The target is the tRNA (guanine-N(7)-)-methyltransferase from Myxococcia, or possibly one domain of it.

Target sequence: MTNAGLAEAADGRSVLRFEEYELPPGQIDLRATLGCTAPIDLDVGFGKGRSLLEWAALGRDGTLLGVEIRRGLVERAFERLGRAGAGGVRLLRGDFRAVVPRLVPGGLVRRCYLHFPDPWWKKRHRKRQVVSAPVVAELVRLLAPGGEVCVQTDVPERAEEFRAALAGAGLQERWWSDGGPGARPFDVRSNREVRCEAAGVPVYRMTFGKPPPEAGGPQAREEGRG

Starting minibinder: MSDADIIPEEDVRAIRESDDLREVVRAADEVEELFFDSDPERQRAIVRAVVDRGLVERFVEVLRRYRLDRDDREAFTFFIRMAAR

The two are predicted to dock like this:
């Protein structure tokens, strides 16, 4: 862990980069260790980084934490974000499945993006996918009340598996797409997304929300007249 | 087609001539990013330049010679497909 990177994070304007293996064992504090400022958005497996650049261009408050296992992709994203003068982004090189149970505190993540989170060429690599019951449970813990998870994939059977896993974890489905054109619930685009759309390849998209804390009482149900 | 250089010459040269696979992949990625940051008229011009400058043949050659992972091959296969249209 580097003191220089953490000092720049206190300003909230710099791009910071971390290597998971250089962090102390145990919990990874989103604010103290990674220099995030709430509200926090999370981009899991950001790939070539288009979504990070688009996020930065939106001018949002808070911080985006991007996690990517491939060192070369993290290096390229860091360089691109730096050239763009993008602030508010933190990059963590590591395996999200190993990282996510260590991330603390819960309750600070406004939005989690999972762009095409499946292994594409080998079915036997399913246990490497990040949308699994244990990982989803950690995402629910990290989400702020009312926060949401946004997932997209071009693999239809994976889309159904993700949909079931998110619902099974107690998140509420807010949006689902069967790959047709139309309204997109996502405010940033990934590299693979724009490529799929240019090629006419369907993209299955979904958003799921964390329910607010129980306020008590039944919802004020409007009676069924129009 | 405009008189302006549609694809930066350094990227064309890297794709066509470099023996460093990482340089070829990076340059292909840059051309793909340029494509997606462009309006439709410029997009068509980029695809035409990819064909006219011999980049499709080079992408096929690299895919044949090397085992690229999914992320590294994406721009190659994208432009091969676009050129076939």
């Amino acid at each position: 862990m580097t003191n220089a990177g953490l000092a720049e994070a206190a300003d909230g304007r710099s791009v910071l980069r971390f290597e998971e293996y250089e962090l102390p064992p145990g919990q990874i504090d989103l604010r103290a260790t990674l220099g995030c400022t709430a509200p926090i958005d999370l981009d899991v497996g950001f790939g070539k980084g288009r979504s990070l650049l688009e996020w930065a261009a939106l001018g949002r408050d808070g911080t985006l934490l991007g996690v990517e296992i491939r060192r070369g992709l993290v290096e390229r994203a860091f360089e691109r974000l730096g050239r763009a003068g993008a602030g508010g982004v933190r990059l963590l090189r590591g395996d999200f499945r190993a990282v996510v149970p260590r991330l603390v505190p819960g309750g600070l993540v406004r939005r989690c993006y999972l762009h095409f989170p499946d292994p594409w060429w080998k079915k036997r690599h399913r246990k490497r996918q990040v949308v699994s019951a244990p990982v989803v449970a950690e995402l629910v813990r990290l989400l702020a009340p009312g926060g949401e998870v946004c997932v997209q994939t071009d693999v239809p059977e994976r889309a159904e598996e993700f949909r079931a896993a998110l619902a099974g974890a107690g998140l509420q489905e807010r949006w689902w797409s069967d790959g047709g054109p139309g309204a997109r619930p996502f405010d940033v685009r990934s590299n693979r997304e724009v490529r799929c759309e240019a090629a006419g390849v369907p993209v299955y998209r979904m958003t799921f929300g964390k329910p607010p804390p129980e306020a008590g009482g039944p919802q004020a149900r409007e009676e069924g007249r129009g | 087609m405009s008189d302006a250089d549609i694809i930066p010459e350094e990227d064309v040269r890297a794709i066509r001539e470099s023996d460093d696979l990482r340089e070829v992949v990076r340059a292909a990625d840059e051309v793909e990013e340029l494509f997606f940051d462009s309006d439709p008229e410029r997009q068509r011009a980029i695809v035409r330049a990819v064909v006219d400058r011999g980049l499709v043949e080079r992408f096929v050659e690299v895919l044949r010679r090397y085992r690229l992972d999914r992320d590294d091959r994406e721009a190659f296969t994208f432009f091969i497909r676009m050129a076939a249209r």

All structures and effects here are computational, so each verdict comes from a prediction rather than an assay.

## Variant 1: D29M

The binder bearing D29M is predicted to underperform the starting design. Asp29, on the binder's second helix, rests against the target's Lys48 and forms salt bridges with it and with Arg76. With methionine there, the model cannot place the binder reliably. A neutral side chain probably makes a poor partner for these positive charges, and the starting design remains the incumbent.

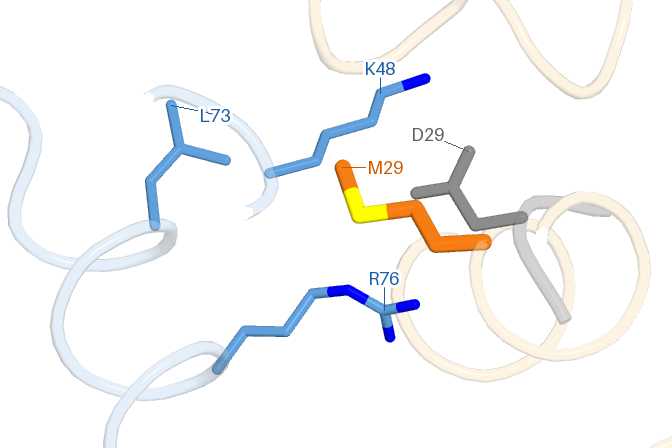
D29M near the target's Lys48, Leu73 and Arg76, with the old side chain in gray, the new one in orange and target residues in blue. Each close-up shows one of several predicted models, with close polar atoms joined by dashes; the text counts only contacts that most of the models share.

## Variant 2: F36M+A45L

For F36M+A45L, the model reports improved binding. The binder's Phe36 lay against the target's Val194, Arg195 and Ala198. Met36 keeps Val194 and Arg195 and reaches Arg50 and Asn191, while the neighboring binder residue Phe35 takes over at Ala198.

Flexible methionine may fit this surface better than a rigid ring. Position 45 makes no lasting target contact before or after, but the two mutations arrive together and neither can take sole credit. Both carry forward in the new incumbent.

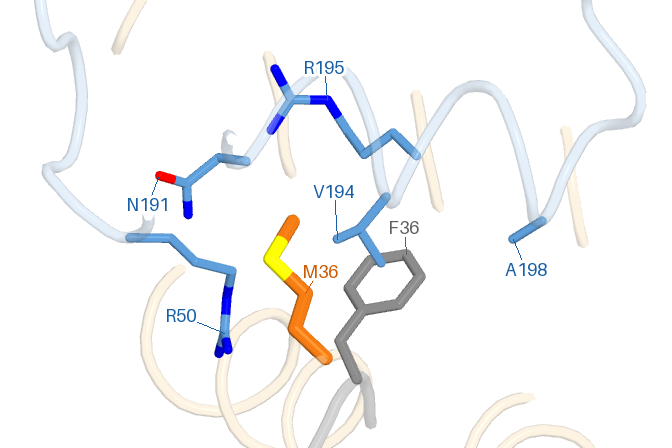
F36M among the target's Arg50, Asn191, Val194, Arg195 and Ala198.

## Variant 3: E33D

With E33D in place, predicted binding falls. Glu33, on the binder's second helix, forms salt bridges with the target's Arg50 and Arg80 and a hydrogen bond with Asn191. Aspartate keeps the Arg80 bridge and the hydrogen bond, but loses Arg50 and the close fit against Arg80. The charge is the same, so being one carbon shorter may be what costs it in this setting. Glu33 stays.

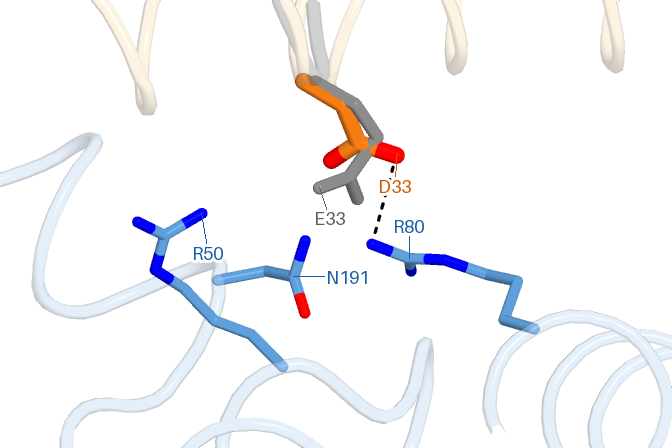
E33D beside the target's Arg50, Arg80 and Asn191.

## Variant 4: R26P+E33D+R70K+F78S

According to the structural model, R26P+E33D+R70K+F78S sharply decreases binding, and no dependable complex emerges. In the incumbent, the binder's Arg26 and Arg70 pair with the target's Glu79 and Asp118, respectively, and its Phe78 covers the target's Arg195 and Ala198. Proline can disrupt a helix, serine gives up the aromatic surface, and the other two swaps shorten charged side chains. Any of these could contribute, and none is kept.

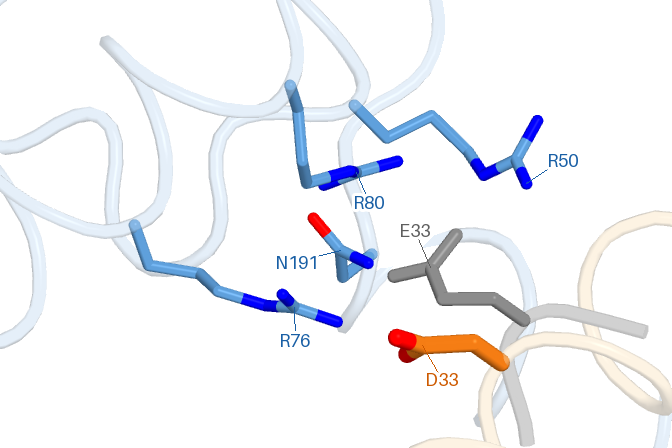
E33D near the target's Arg50, Arg76, Arg80 and Asn191, with the variant laid onto the earlier design's pose.

## Variant 5: R26G+E33A+E74Q+R81Y

Next comes R26G+E33A+E74Q+R81Y, and predicted affinity is much worse. The binder's position on the target becomes uncertain. Its Glu74, on the fifth helix, had formed salt bridges with the target's Lys48 and Arg195, which neutral glutamine cannot do. The charges at binder positions 26 and 33 go too, while Arg81 had only grazed the target's Ala199. Losing so much charge pairing is a plausible cause, and the incumbent stands.

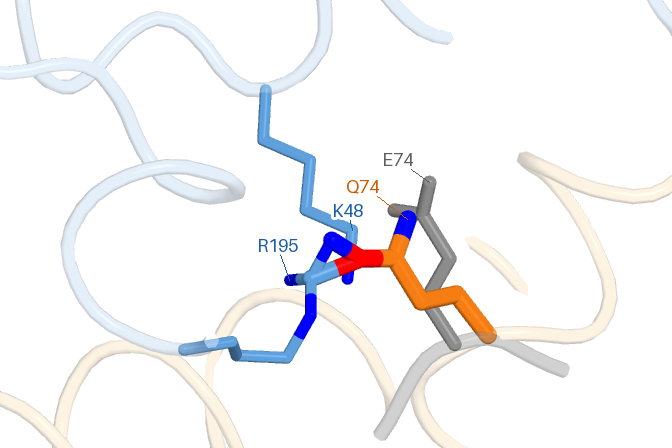
E74Q beside the target's Lys48 and Arg195.

## Variant 6: D5G+V47I+D71E+A75S

Given D5G+V47I+D71E+A75S, the binder is expected to bind more readily. On its fifth helix, Asp71 had a salt bridge to the target's Arg70, a backbone hydrogen bond to Lys48 and a contact with Leu73. The longer Glu71 gives up the polar links and nestles against the target's Gly47, Lys48 and Leu73. Binder Ser75 adds a hydrogen bond to Lys48, which alanine only brushed.

Nearby charges also change partners: binder Asp72 picks up the target's Lys48, and binder Glu74 trades Lys48 for Arg192. A better fit around Lys48 may explain the gain, though contributions from positions 5 and 47, away from the interface, cannot be excluded. All four mutations join the incumbent.

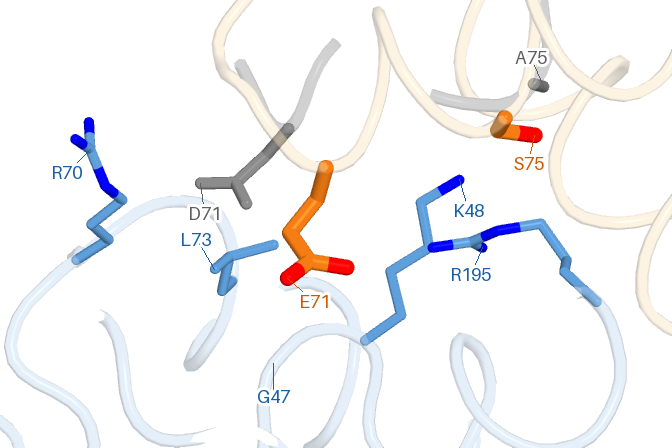
D71E and A75S with the target's Gly47, Lys48, Arg70, Leu73 and Arg195.

## Variant 7: D37V

The binder bearing D37V is predicted to outperform the incumbent. This is surprising, because binder Asp37 had a salt bridge to the target's Arg50, which valine hardly reaches. Elsewhere, the binder's Arg26 settles against the target's Arg76, and the binder's Arg70 against the target's Trp120.

Binder Glu33 still pairs with Arg50, so another acid there may have been dispensable, although that alone does not explain an improvement. Val37 carries forward.

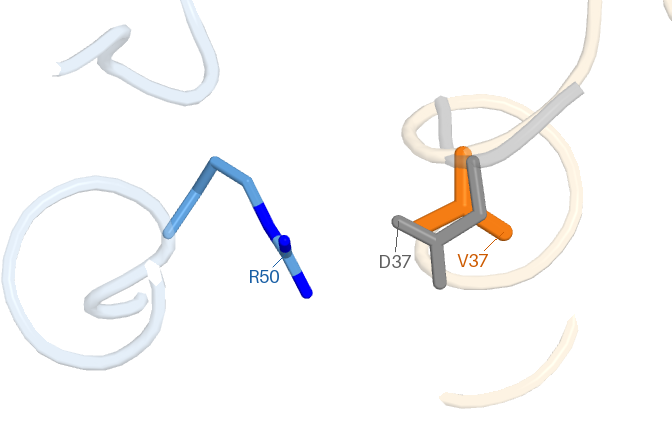
D37V beside the target's Arg50.

## Variant 8: F79A

For F79A, the model reports impaired binding. Neither side chain at this position on the binder's fifth helix makes a lasting target contact. Even so, binder Val25, Arg70 and Phe78 lose their close fit against the target's Arg76, Asp118 and Ala198, respectively. The large ring may support the binder's own fold, holding the contact residues in place. Phe79 stays.

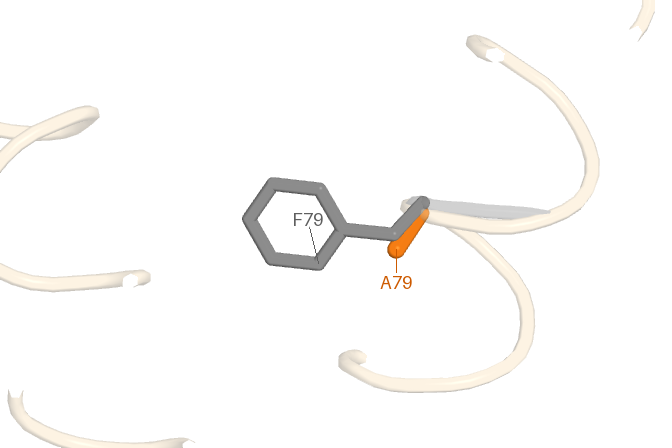
F79A, with no target residue close enough to be drawn.

## Variant 9: E33D+R81L

With E33D+R81L in place, predicted binding stays about level. This time binder Asp33 forms salt bridges with both Arg50 and Arg80 of the target, so the shorter acid can evidently reach in some settings. Position 81 stays clear of the target, and the binder's Arg70 loosens its fit against the target's Asp118 and Trp120. With no clear gain, the incumbent holds.

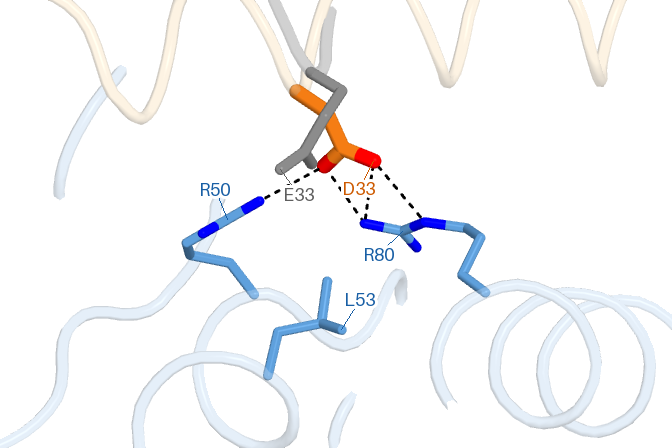
E33D near the target's Arg50, Leu53 and Arg80.

## Variant 10: M36I+A49G+E57P+E74G

According to the structural model, M36I+A49G+E57P+E74G decreases binding. Binder Ile36 keeps methionine's contacts with the target's Asn191 and Val194 and adds Arg50. Binder Gly74, however, loses the salt bridges to the target's Arg192 and Arg195, the most visible suspect. Glycine and proline at positions 49 and 57, away from the target, could also weaken the binder's helices. The set is dropped.

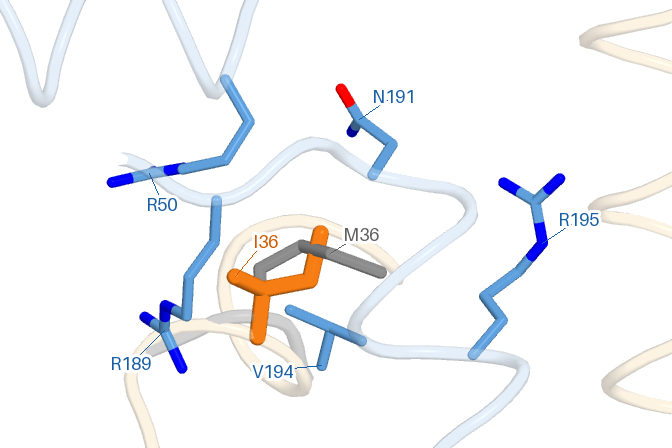
M36I among the target's Arg50, Arg189, Asn191, Val194 and Arg195.

## Variant 11: R22D+F79A

Next is R22D+F79A, and predicted affinity is far worse. Neither position has a stable target contact, yet the binder shifts, separating its Arg70 from the target's Trp120 and its Phe78 from the target's Ala198. F79A was already harmful alone, and the charge reversal at position 22 may add to the damage indirectly. Neither is kept.

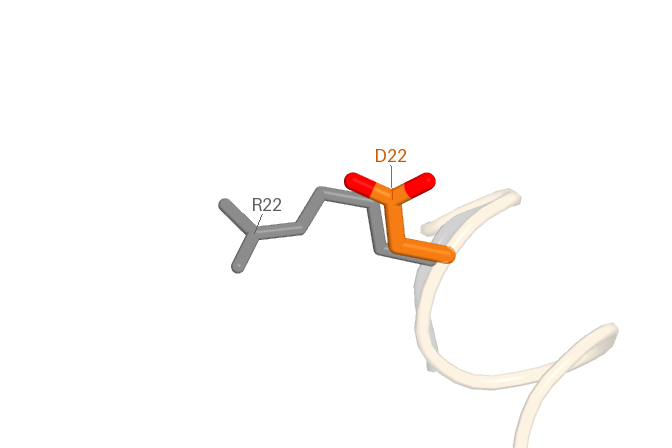
R22D, with the old binder laid onto the new pose and no target residue close enough to be drawn.

## Variant 12: E33D+V62I

Given E33D+V62I, the binder is expected to bind far less readily, and the model finds no convincing placement. In the incumbent, binder Glu33 engages the target's Arg50 and Arg80, while Val62 on the fourth helix is away from the interface. Asp33 was tolerated in variant 9, so it may be sensitive to its surroundings, or isoleucine may crowd the fold. The contacts cannot settle this, and the incumbent remains.

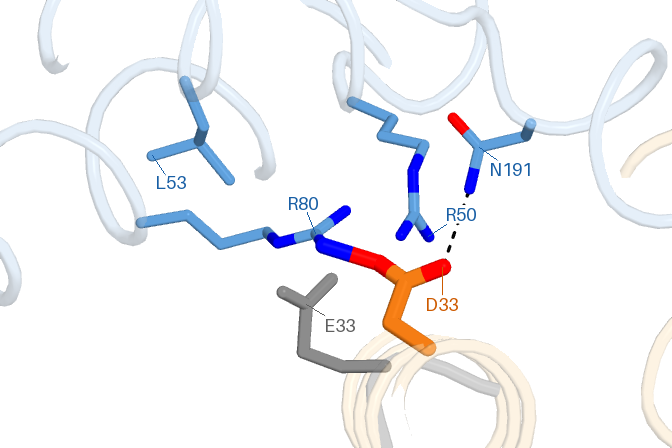
E33D with the target's Arg50, Leu53, Arg80 and Asn191.

## Variant 13: Y66H+F79A

The binder bearing Y66H+F79A is predicted to fall far short of the incumbent. Both positions lie off the interface, with 66 in a binder loop. Still, the binder's Arg70 loses its salt bridge to the target's Asp118, and its Val25 leaves the target's Arg76. Replacing these aromatic residues may loosen the support for the binding face, so Tyr66 and Phe79 stay.

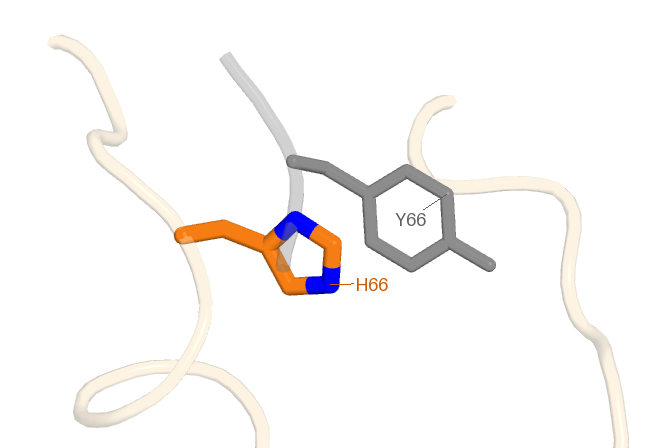
Y66H, with no target residue close enough to be drawn.

## Variant 14: E30R+E32A+R70F+E74S

For E30R+E32A+R70F+E74S, the model reports severely impaired binding and no reliable complex. Every replaced binder residue had made salt bridges to the target: Glu30 with Arg83, Glu32 with Lys48 and Arg195, Arg70 with Asp118, and Glu74 with Arg192 and Arg195. The new Arg30 would also face a like charge. The combined loss of complementary charge probably explains the result, and the variant is discarded.

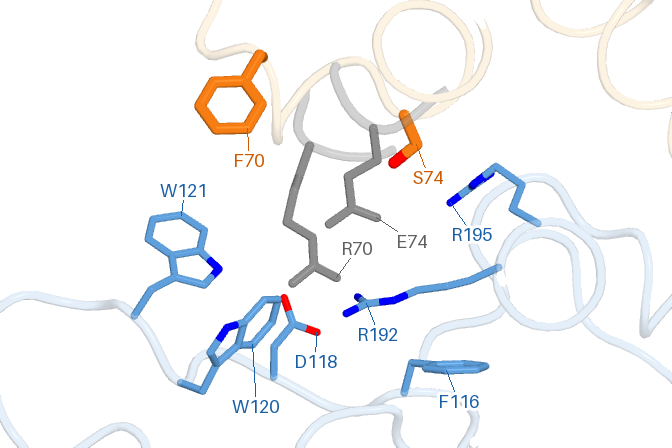
R70F and E74S near the target's Asp118, Trp120, Arg192 and Arg195, with the variant laid onto the earlier design's pose.

## Variant 15: R81L

With R81L in place, predicted binding is essentially unchanged. Neither arginine nor leucine at this binder position engages the target steadily. As in variant 9, the binder's Arg70 eases away from the target's Asp118 and Trp120, suggesting that this close fit is not decisive by itself. The incumbent keeps Arg81.

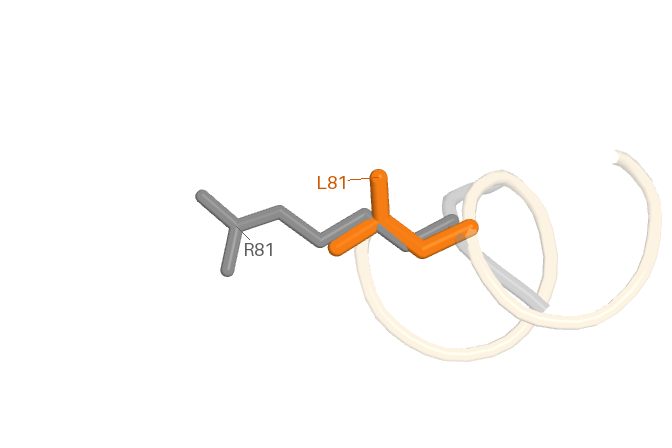
R81L, with no target residue close enough to be drawn.

## Variant 16: E33W+V37G+D69E+M82Q

According to the structural model, E33W+V37G+D69E+M82Q decreases binding. Binder Trp33 spreads across the target's Gly49, Arg50, Leu53 and Arg80 but forfeits the Arg50 salt bridge. Binder Gln82 only skims the target's Ala198 and Ala199, where methionine sat snugly. Gly37, like valine, scarcely meets the target, and binder Glu69 gains a salt bridge to the target's Arg70.

The added contacts apparently fail to offset the lost charge pairing, the weaker nonpolar contact or a more flexible helix. None of these mutations is kept.

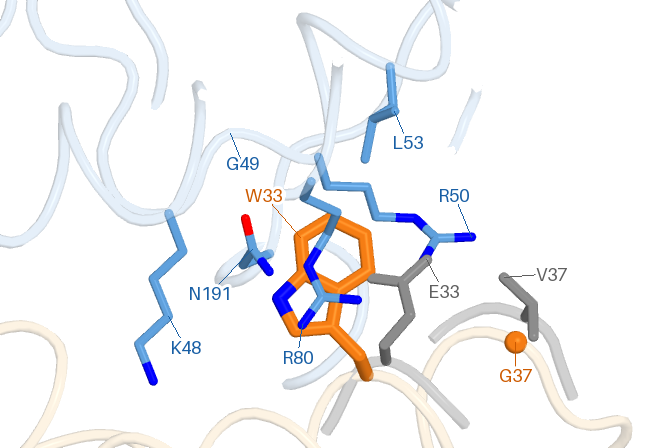
E33W and V37G near the target's Gly49, Arg50, Leu53 and Arg80.

## Variant 17: E33D+F76L

Next comes E33D+F76L, and predicted affinity is much worse, with no trustworthy binding arrangement. The binder's acid facing the target's Arg50 and Arg80 is again shortened, and Phe76, which had no regular target contact, loses its ring. Leucine might leave a gap within the binder, but its effect cannot be separated from that of Asp33. The incumbent stays.

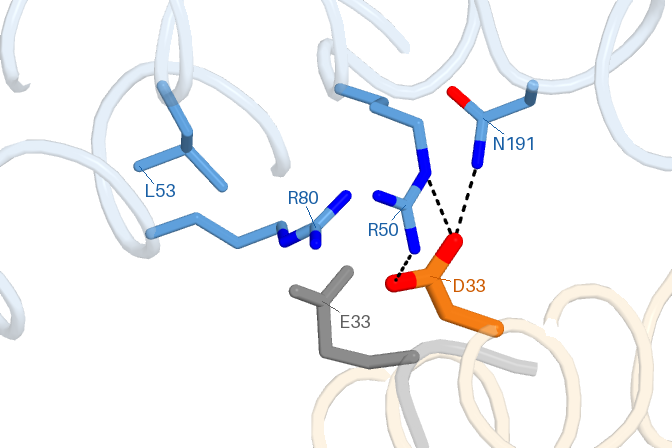
E33D beside the target's Arg50, Leu53, Arg80 and Asn191.

## What this target wants

The best design is variant 7, carrying D5G+F36M+D37V+A45L+V47I+D71E+A75S. It is predicted to bind far better than the starting design, and its interface is modelled with confidence.

Final sequence: MSDAGIIPEEDVRAIRESDDLREVVRAADEVEELFMVSDPERQRLIIRAVVDRGLVERFVEVLRRYRLDREDRESFTFFIRMAAR

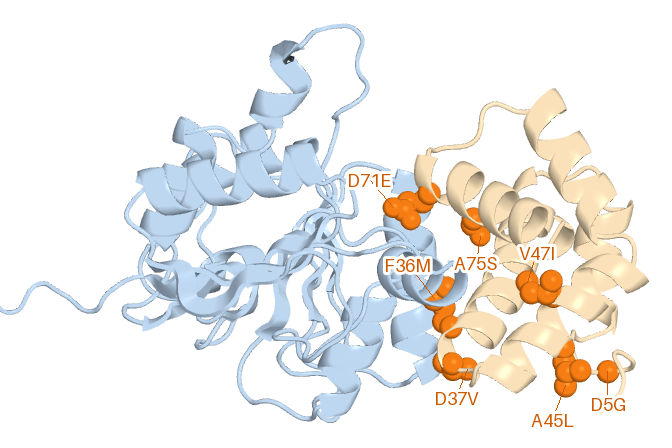
The final complex, with the target in pale blue, the binder in pale orange and side chains that differ from the start as orange spheres.

Above all, the predictions favor acids facing the target's many positive charges. On the binder's second helix, Asp29 meets the target's Lys48, Arg76 and Arg80, Glu30 meets Arg83, Glu32 meets Lys48 and Arg195, and Glu33 meets Arg50. On the fifth, Asp72 pairs with the target's Lys48 and Arg76, and Glu74 with Arg192 and Arg195. The binder's Arg26 and Arg70 answer the target's acidic Glu79 and Asp118. Position 37 is an exception, where valine is favored over aspartate.

The predictions also favor nonpolar side chains along the target's helical stretch from Asn191 to Ala199, supplied by binder Phe35, Met36, Phe78 and Met82. Binder Glu71 fits against the target's Gly47, Lys48 and Leu73, although it and Ser75 were only tried as part of a group.

The models argue against neutralizing Asp29, shrinking Phe79 despite its distance from the target, or removing several salt bridges at once. Glutamate is a safer choice than aspartate at binder position 33. Glycine or proline in the binder's helices also deserves caution, though these appeared only alongside other mutations.